The binder covers a surface of DsrF, an intracellular sulfur oxidation protein from Oceanospirillales, where a helix lies beside the edge of a β-sheet. Nonpolar and aromatic side chains line this patch, with charged ones around its rim.

Target sequence: MASLCILSSHTPYGSTLVRDGIETLLVAASYDLDTALVALGPGILQLLKEQAPDALPGKNTSSMLMALELYGVESVYVCQEDLHEYGLTCEDLLIETKAIARSELAGLLSSFDHVLNF

Starting sequence of the 86-residue helical minibinder: SKHLKLLFKFAKDENTKSPARFISNLMYVVAILIQEGEIELAIELLNRVIKLIYEEKEEDDDEIFDDLLEKAEDLKDFAEELLKNQ

Co-folded model of the target and the binder:
Amino acid sequence: MASLCILSSHTPYGSTLVRDGIETLLVAASYDLDTALVALGPGILQLLKEQAPDALPGKNTSSMLMALELYGVESVYVCQEDLHEYGLTCEDLLIETKAIARSELAGLLSSFDHVLNF
Amino acid sequence: SKHLKLLFKFAKDENTKSPARFISNLMYVVAILIQEGEIELAIELLNRVIKLIYEEKEEDDDEIFDDLLEKAEDLKDFAEELLKNQ
């Protein structure tokens, strides 16, 4: 089945882009596309444990992120440099992730048949 | 598909979400399925999208939903024609 990457690079605060991306990802996975999420820059904030989800417009996205594995989403990647710039490690994140170097990002993205930017 | 029904219900409850944007994203997923030759799955998803568009039109007269419906119906006609030719 074709592969689809959701590239999430916007803050979860003050916008619905993060939630739109997660919902698109879950639908695609439900239809058996090979799916992944790549979080960059402020987009990694959606993955933090104990962030202030009531500050997001609308509902908390944490439950959808925790459902990714149930829906068969294969991988969640985070930019290692961006994680370090926030003083974080993968242990700070709500779900299991793969840290990837910024230098490897273009190769990773080009390995997917489709990339949707959010 | 039970998880898919829950996903649509959850997304509809989201107050700050644009239903038109969500519908457009789903139509992109439909297009991917067609491109991959998964025509029957594409039609299944598209029927759900069309139903969602009609539900939104009951609540909202914005012409964006008329435009989305026209696009979705055109895409469905195309997909059904592909299915006949298999």

Every structure here is computer-generated, and every effect on binding is predicted from those models, not measured. Each mutant is built on and compared with the parent sequence, the best design so far. Edits always refer to the binder.

## Mutant 1: L33I, L45I

With L33I and L45I, the modelled interface deteriorates sharply. Both leucines touched target Tyr31, with binder Leu33 also meeting target Leu33 and binder Leu45 meeting target Val27. The mutant cannot be placed reliably. Isoleucine is similarly nonpolar but branches earlier, so shape probably matters.

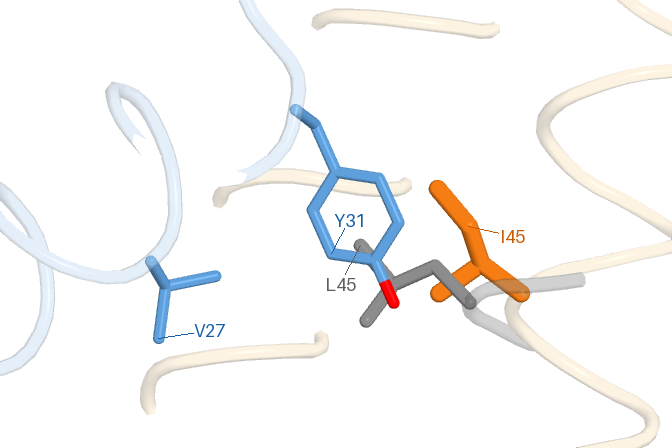
L45I beside target Val27 and Tyr31, with the old side chain gray, the new one orange and target residues blue. Dashes in these pictures mark polar contacts in a single prediction; the text follows the consensus of the predictions, so the two can differ.

## Mutant 2: F22N, Y28M, L45Y

The predicted effect of F22N, Y28M and L45Y is strongly negative. The original residues rested against target Glu23, Leu116 and the Val27/Tyr31 pair, respectively. No dependable arrangement emerges; lost rings or crowding at binder position 45 could be responsible.

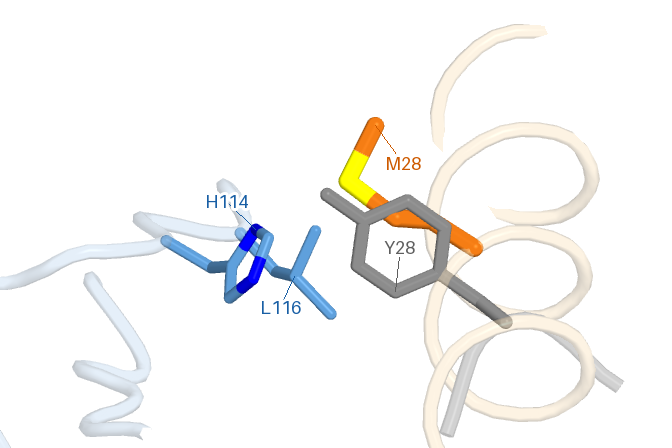
Y28M near target His114 and Leu116.

## Mutant 3: E36Q, E38Y, E44A

Combining E36Q, E38Y and E44A makes the modelled interface deteriorate greatly. These glutamates met target Ala2, Met1 and, faintly, Tyr31. The binder's placement becomes uncertain, which such modest contacts do not explain.

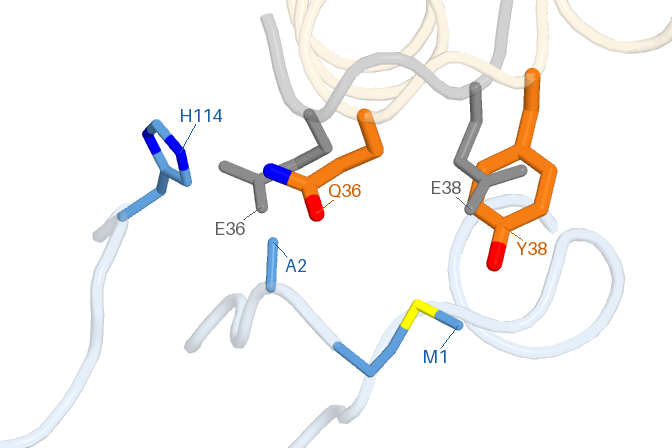
E36Q and E38Y with target Met1, Ala2 and His114.

## Mutant 4: S1N, E44D

With S1N and E44D, the modelled interface improves. Binder Glu44 only grazed target Tyr31, whereas Asp44 lies against it and forms a hydrogen bond. The shorter side chain may position its carboxylate better, although S1N, without lasting contacts before or after, could contribute. Both edits are kept.

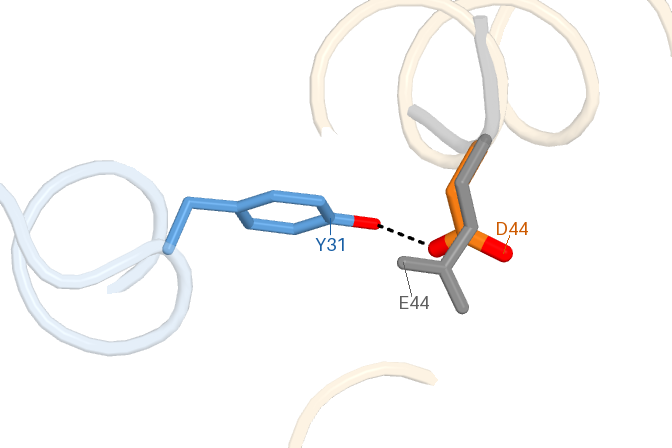
E44D beside target Tyr31.

## Mutant 5: E14Q, N15W

E14Q and N15W have a negative predicted effect. Binder residue 14 moves from target Lys59 to Arg19, and residue 15 loses target Thr16. Removing an acid near basic residues may be costly, as may leaving tryptophan without a partner.

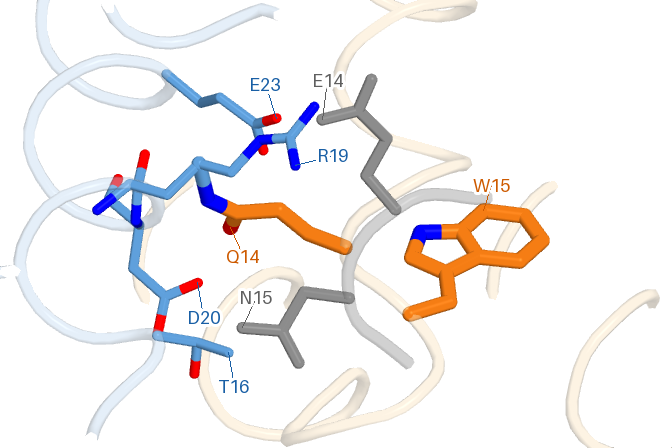
E14Q and N15W near target Thr16, Arg19, Asp20 and Glu23, with the old binder overlaid on the new pose.

## Mutant 6: V29P, L33Q

The modelled interface deteriorates severely with V29P and L33Q. Binder Val29 sat against target Ala28, and binder Leu33 against target Tyr31 and Leu33. No credible placement remains, perhaps because proline disrupts the binder's second helix or glutamine is too polar here.

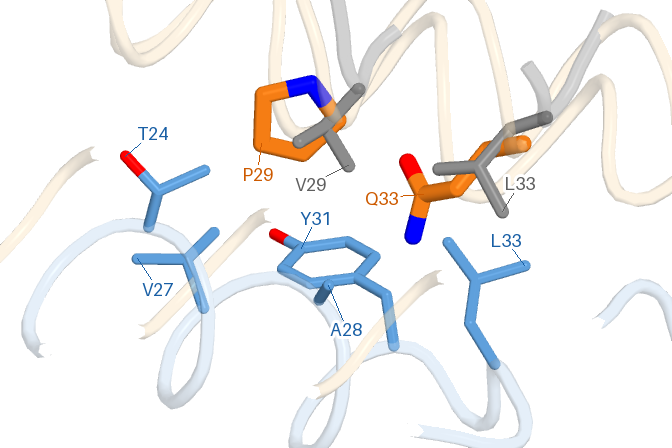
V29P and L33Q, overlaid on the earlier pose, near target Ala28, Tyr31 and Leu33.

## Mutant 7: Y28I, V29S

For Y28I with V29S, the predicted effect is strongly negative. Binder Tyr28 and Val29 covered target Leu116 and Ala28, but the mutant has no reliable position. Smaller side chains, one of them polar, probably cover this nonpolar surface poorly.

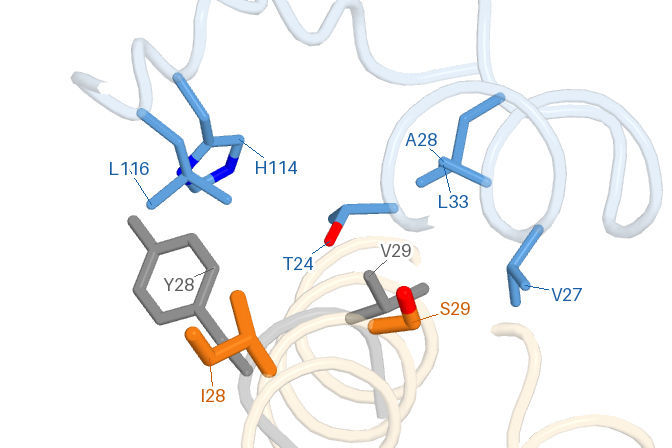
Y28I and V29S, overlaid on the earlier pose, near target Ala28 and Leu116.

## Mutant 8: H3K, I53A, E59R

H3K, I53A and E59R together have a positive predicted effect. Binder His3 leaned on target Tyr71; Lys3 keeps that contact and adds backbone-involving hydrogen bonds with target Leu70 and Tyr71. The other edited positions make no lasting contact.

The binder also shifts: its Phe22 gains target Val27, its Glu36 hydrogen-bonds to target His114, its Ile32 replaces its Tyr28 against target Leu116, and its Asn25 leaves target Thr24. Lysine's reach may help, but no edit is isolated. All three carry forward.

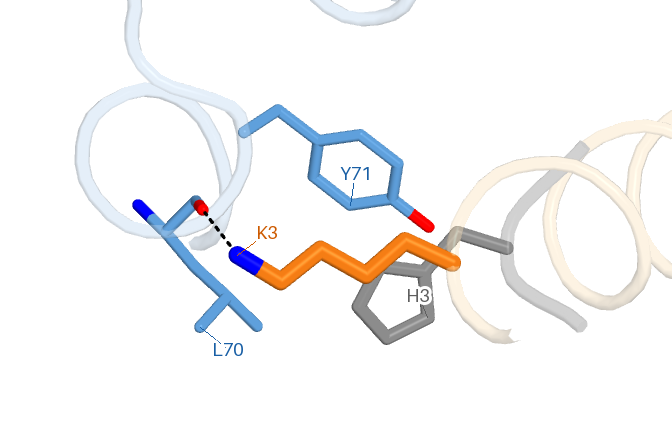
H3K beside target Leu70 and Tyr71.

## Mutant 9: V29A, E38K

Under V29A and E38K, the modelled interface deteriorates sharply. Binder Val29 touched target Ala28, and binder Glu38 target Met1; the new complex is too uncertain to interpret. Alanine may leave a gap, but this pair alone cannot separate that from the charge reversal.

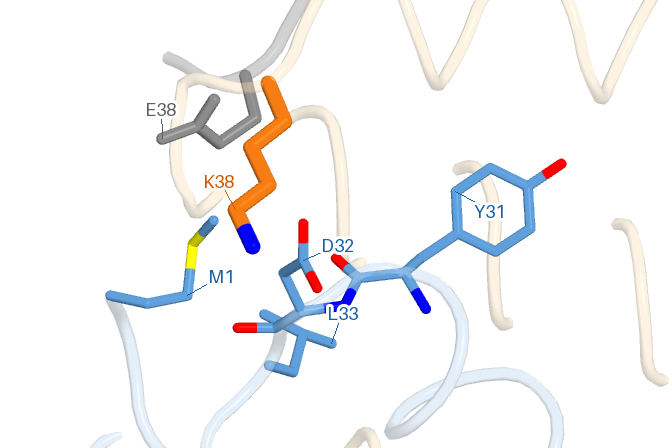
E38K, overlaid on the earlier pose, near target Met1, Tyr31, Asp32 and Leu33.

## Mutant 10: L7Y, F8Y

L7Y and F8Y give a large negative predicted effect. Binder Leu7 contacted target Leu26 and Val27; the tyrosine meets target Glu23, Val27 and Tyr71, while binder position 8 stays off the interface. Added bulk may drive the accompanying shift, which separates binder Ile32 from target Leu116 and costs binder Asp44 its packing against target Tyr31.

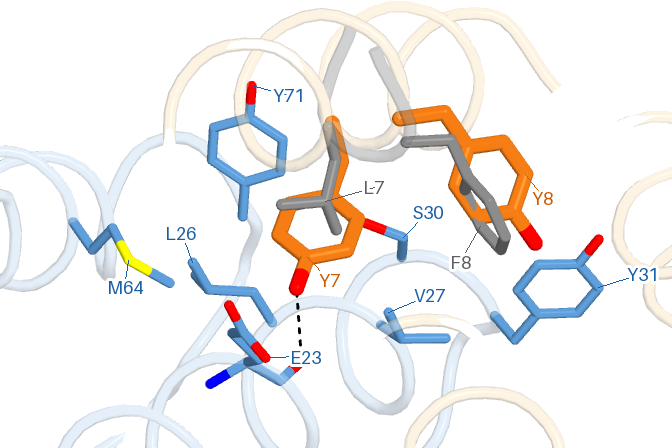
L7Y and F8Y with target Glu23, Leu26, Val27 and Tyr71.

## Mutant 11: L7V, E38K

Pairing L7V with E38K improves the modelled interface. Binder Lys38 trades target Met1 for a salt bridge to target Asp32 and contact with target Leu33. Binder Val7 has no steady partner here, binder Tyr28 regains target Leu116, and binder Phe22 loses target Val27. Charge pairing plausibly helps, making V29A the likelier culprit in mutant 9. L7V and E38K join the parent sequence.

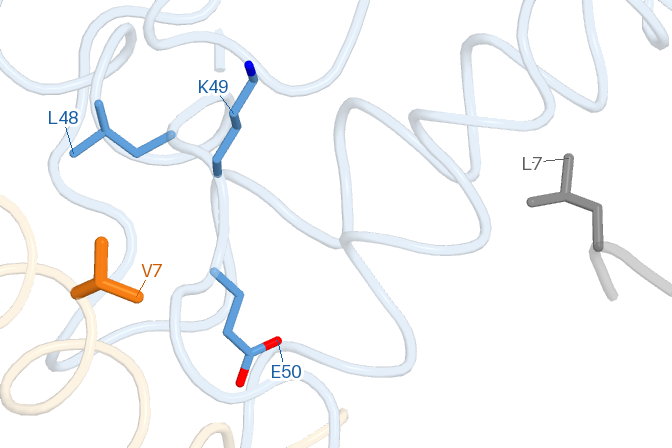
L7V with target Leu48, Lys49 and Glu50, the old binder overlaid on the new pose.

## Mutant 12: R21K, Y28F

The predicted effect of R21K and Y28F is negative. Binder residue 21 still only brushes target Asp20, and residue 28 keeps target Leu116. The cost may be indirect: binder Glu36 loses its hydrogen bond to target His114, and binder Lys38 leaves target Leu33.

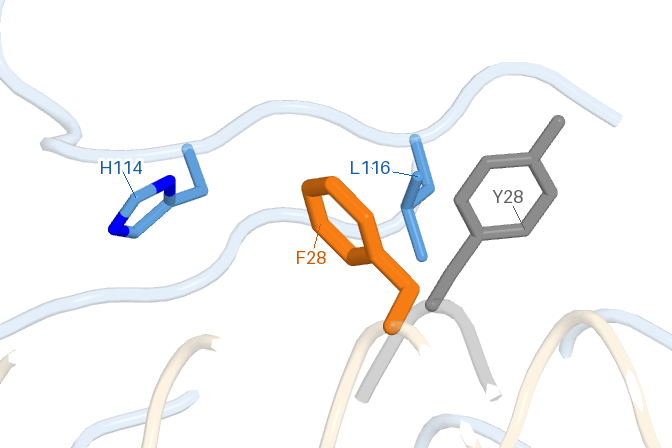
Y28F beside target His114 and Leu116.

## Mutant 13: F10W, Q35L

F10W and Q35L are predicted to be roughly neutral. Binder Phe10 had no steady partner in this comparison, whereas tryptophan reaches target Leu26, Asn60, Ser63 and Met64. Binder residue 35 largely withdraws from target His114, possibly offsetting that gain. Neither edit is kept.

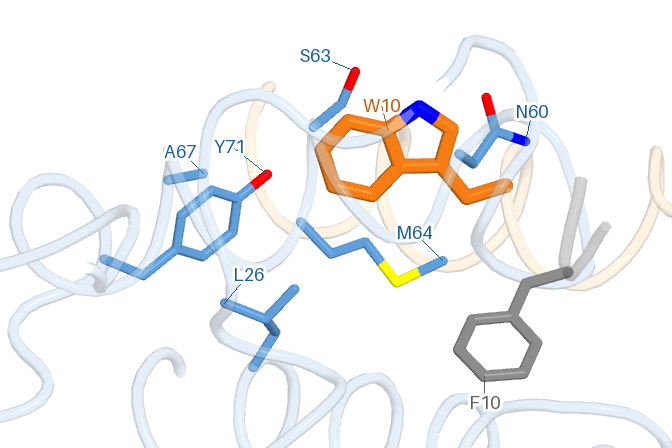
F10W near target Leu26, Asn60, Ser63 and Met64, with the old binder overlaid on the new pose.

## Mutant 14: Q35K, L41D

With Q35K and L41D, the modelled interface holds about level. Binder Asp41 touches target Tyr31 as leucine did, while binder Lys35 loosens contact with target His114. Binder Lys38 loses its salt bridge and binder Arg48 its hydrogen bond to target Tyr31, but new bonds to that tyrosine from binder Lys38 and Leu45 may compensate. The parent sequence stands.

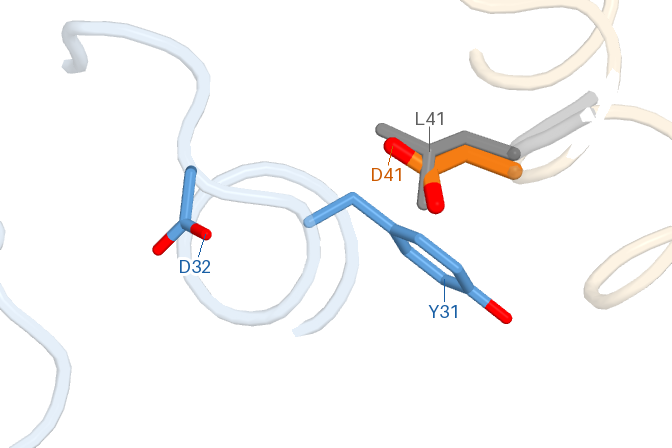
L41D beside target Tyr31 and Asp32.

## Mutant 15: K12E, I32R

K12E and I32R make the modelled interface deteriorate greatly. Binder position 12 remains out of contact. Binder Arg32 retains target Leu33 and His114 but loses target Leu4, and nearby contacts rearrange, breaking binder Glu36's hydrogen bond to target His114. A long, charged side chain probably suits this largely nonpolar site poorly.

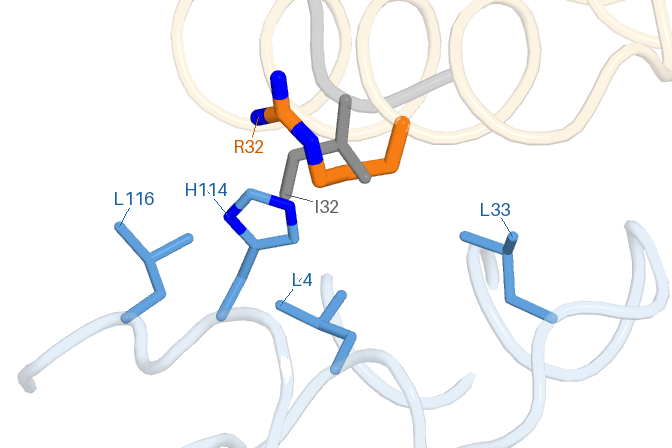
I32R among target Leu4, Leu33, His114 and Leu116.

## Mutant 16: L41Y, L45F, R48E

For L41Y, L45F and R48E, the predicted effect is heavily negative. Both leucines lay against target Tyr31, and the arginine hydrogen-bonded to it. No trustworthy placement remains, perhaps through aromatic crowding or loss of that bond.

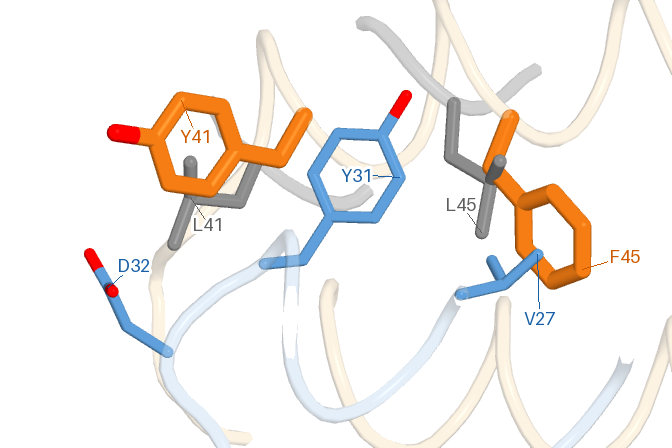
L45F and L41Y near target Val27, Tyr31 and Asp32.

## Mutant 17: L26V, G37R

With L26V and G37R, the modelled interface improves. Binder Val26 keeps leucine's contact with target Val27, which binder Phe22 now reaches too, possibly because valine leaves more room. Binder position 37 has no steady contact either way, though it could affect its loop's shape. Both edits are retained.

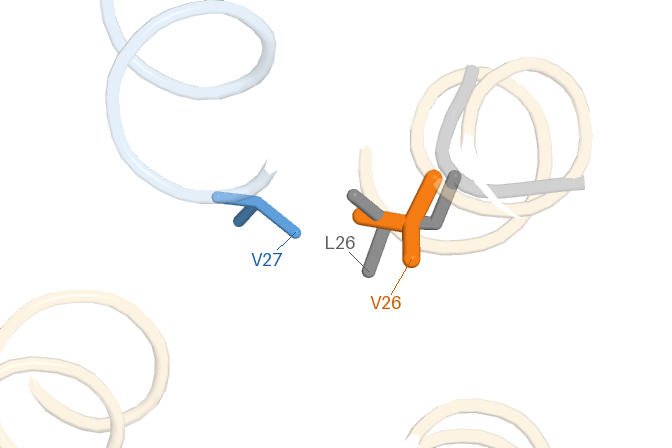
L26V beside target Val27.

## Mutant 18: L4A, F10S, N85Q

L4A, F10S and N85Q have essentially no predicted effect. Binder Ala4 still touches target Tyr31, binder Ser10 gives up target Asn60 and Met64, and binder position 85 stays uninvolved. A new hydrogen bond from binder Asn1 to the backbone of target Ser30 may offset losses. These edits are dropped.

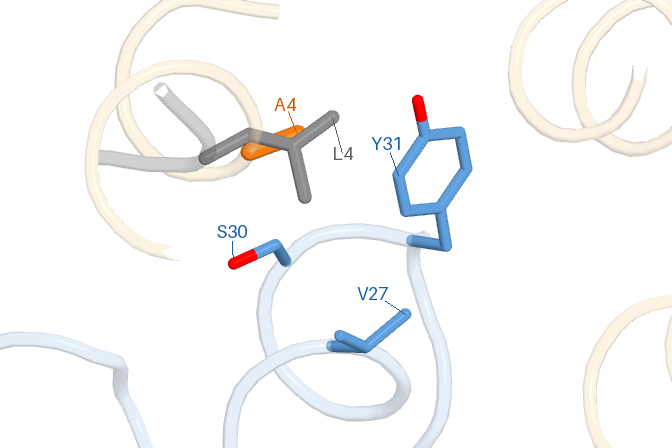
L4A near target Val27, Ser30 and Tyr31.

## What this target wants

The best design is mutant 17, whose modelled interface is confidently placed and greatly improved over the start. It carries S1N, H3K, L7V, L26V, G37R, E38K, E44D, I53A and E59R.

Final sequence: NKKLKLVFKFAKDENTKSPARFISNVMYVVAILIQERKIELAIDLLNRVIKLAYEEKERDDDEIFDDLLEKAEDLKDFAEELLKNQ

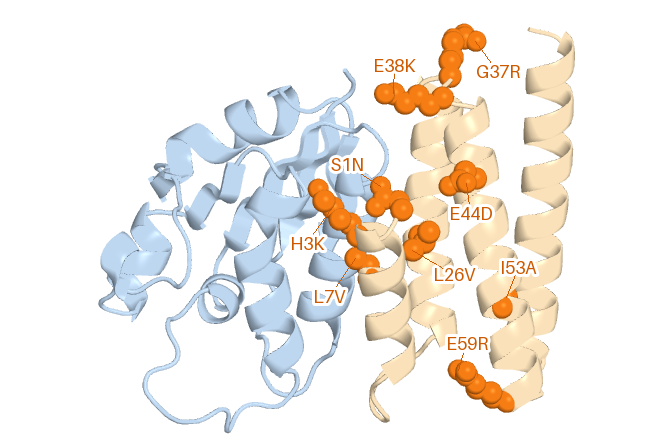
The final complex, with the target pale blue, the binder pale orange and side chains that differ from the start as orange spheres.

Because edits came in groups, individual preferences are inferences. The predictions favor an aliphatic core on the binder: Val29 against target Ala28, Ile32 among target Leu4, Leu33 and Leu116, and the binder's Leu33 and Leu45 around target Tyr31. Binder Val26 and Phe22 share target Val27, while binder Tyr28 covers target Leu116.

Around that core, they favor matched polar groups on the binder: Asp44 and Arg48 for target Tyr31, Lys38 for target Asp32, Glu36 for target His114, Lys3 for the backbone of target Leu70, and Glu14 and Arg21 for target Arg19 and Asp20. Binder positions 4, 10 and 35 appear tolerant, and 41 accepts aspartate.

The predictions disfavor shrinking binder Val29 or replacing it with proline, charging position 32, replacing the leucines at 33 and 45, and placing aromatic bulk at 7 or 45.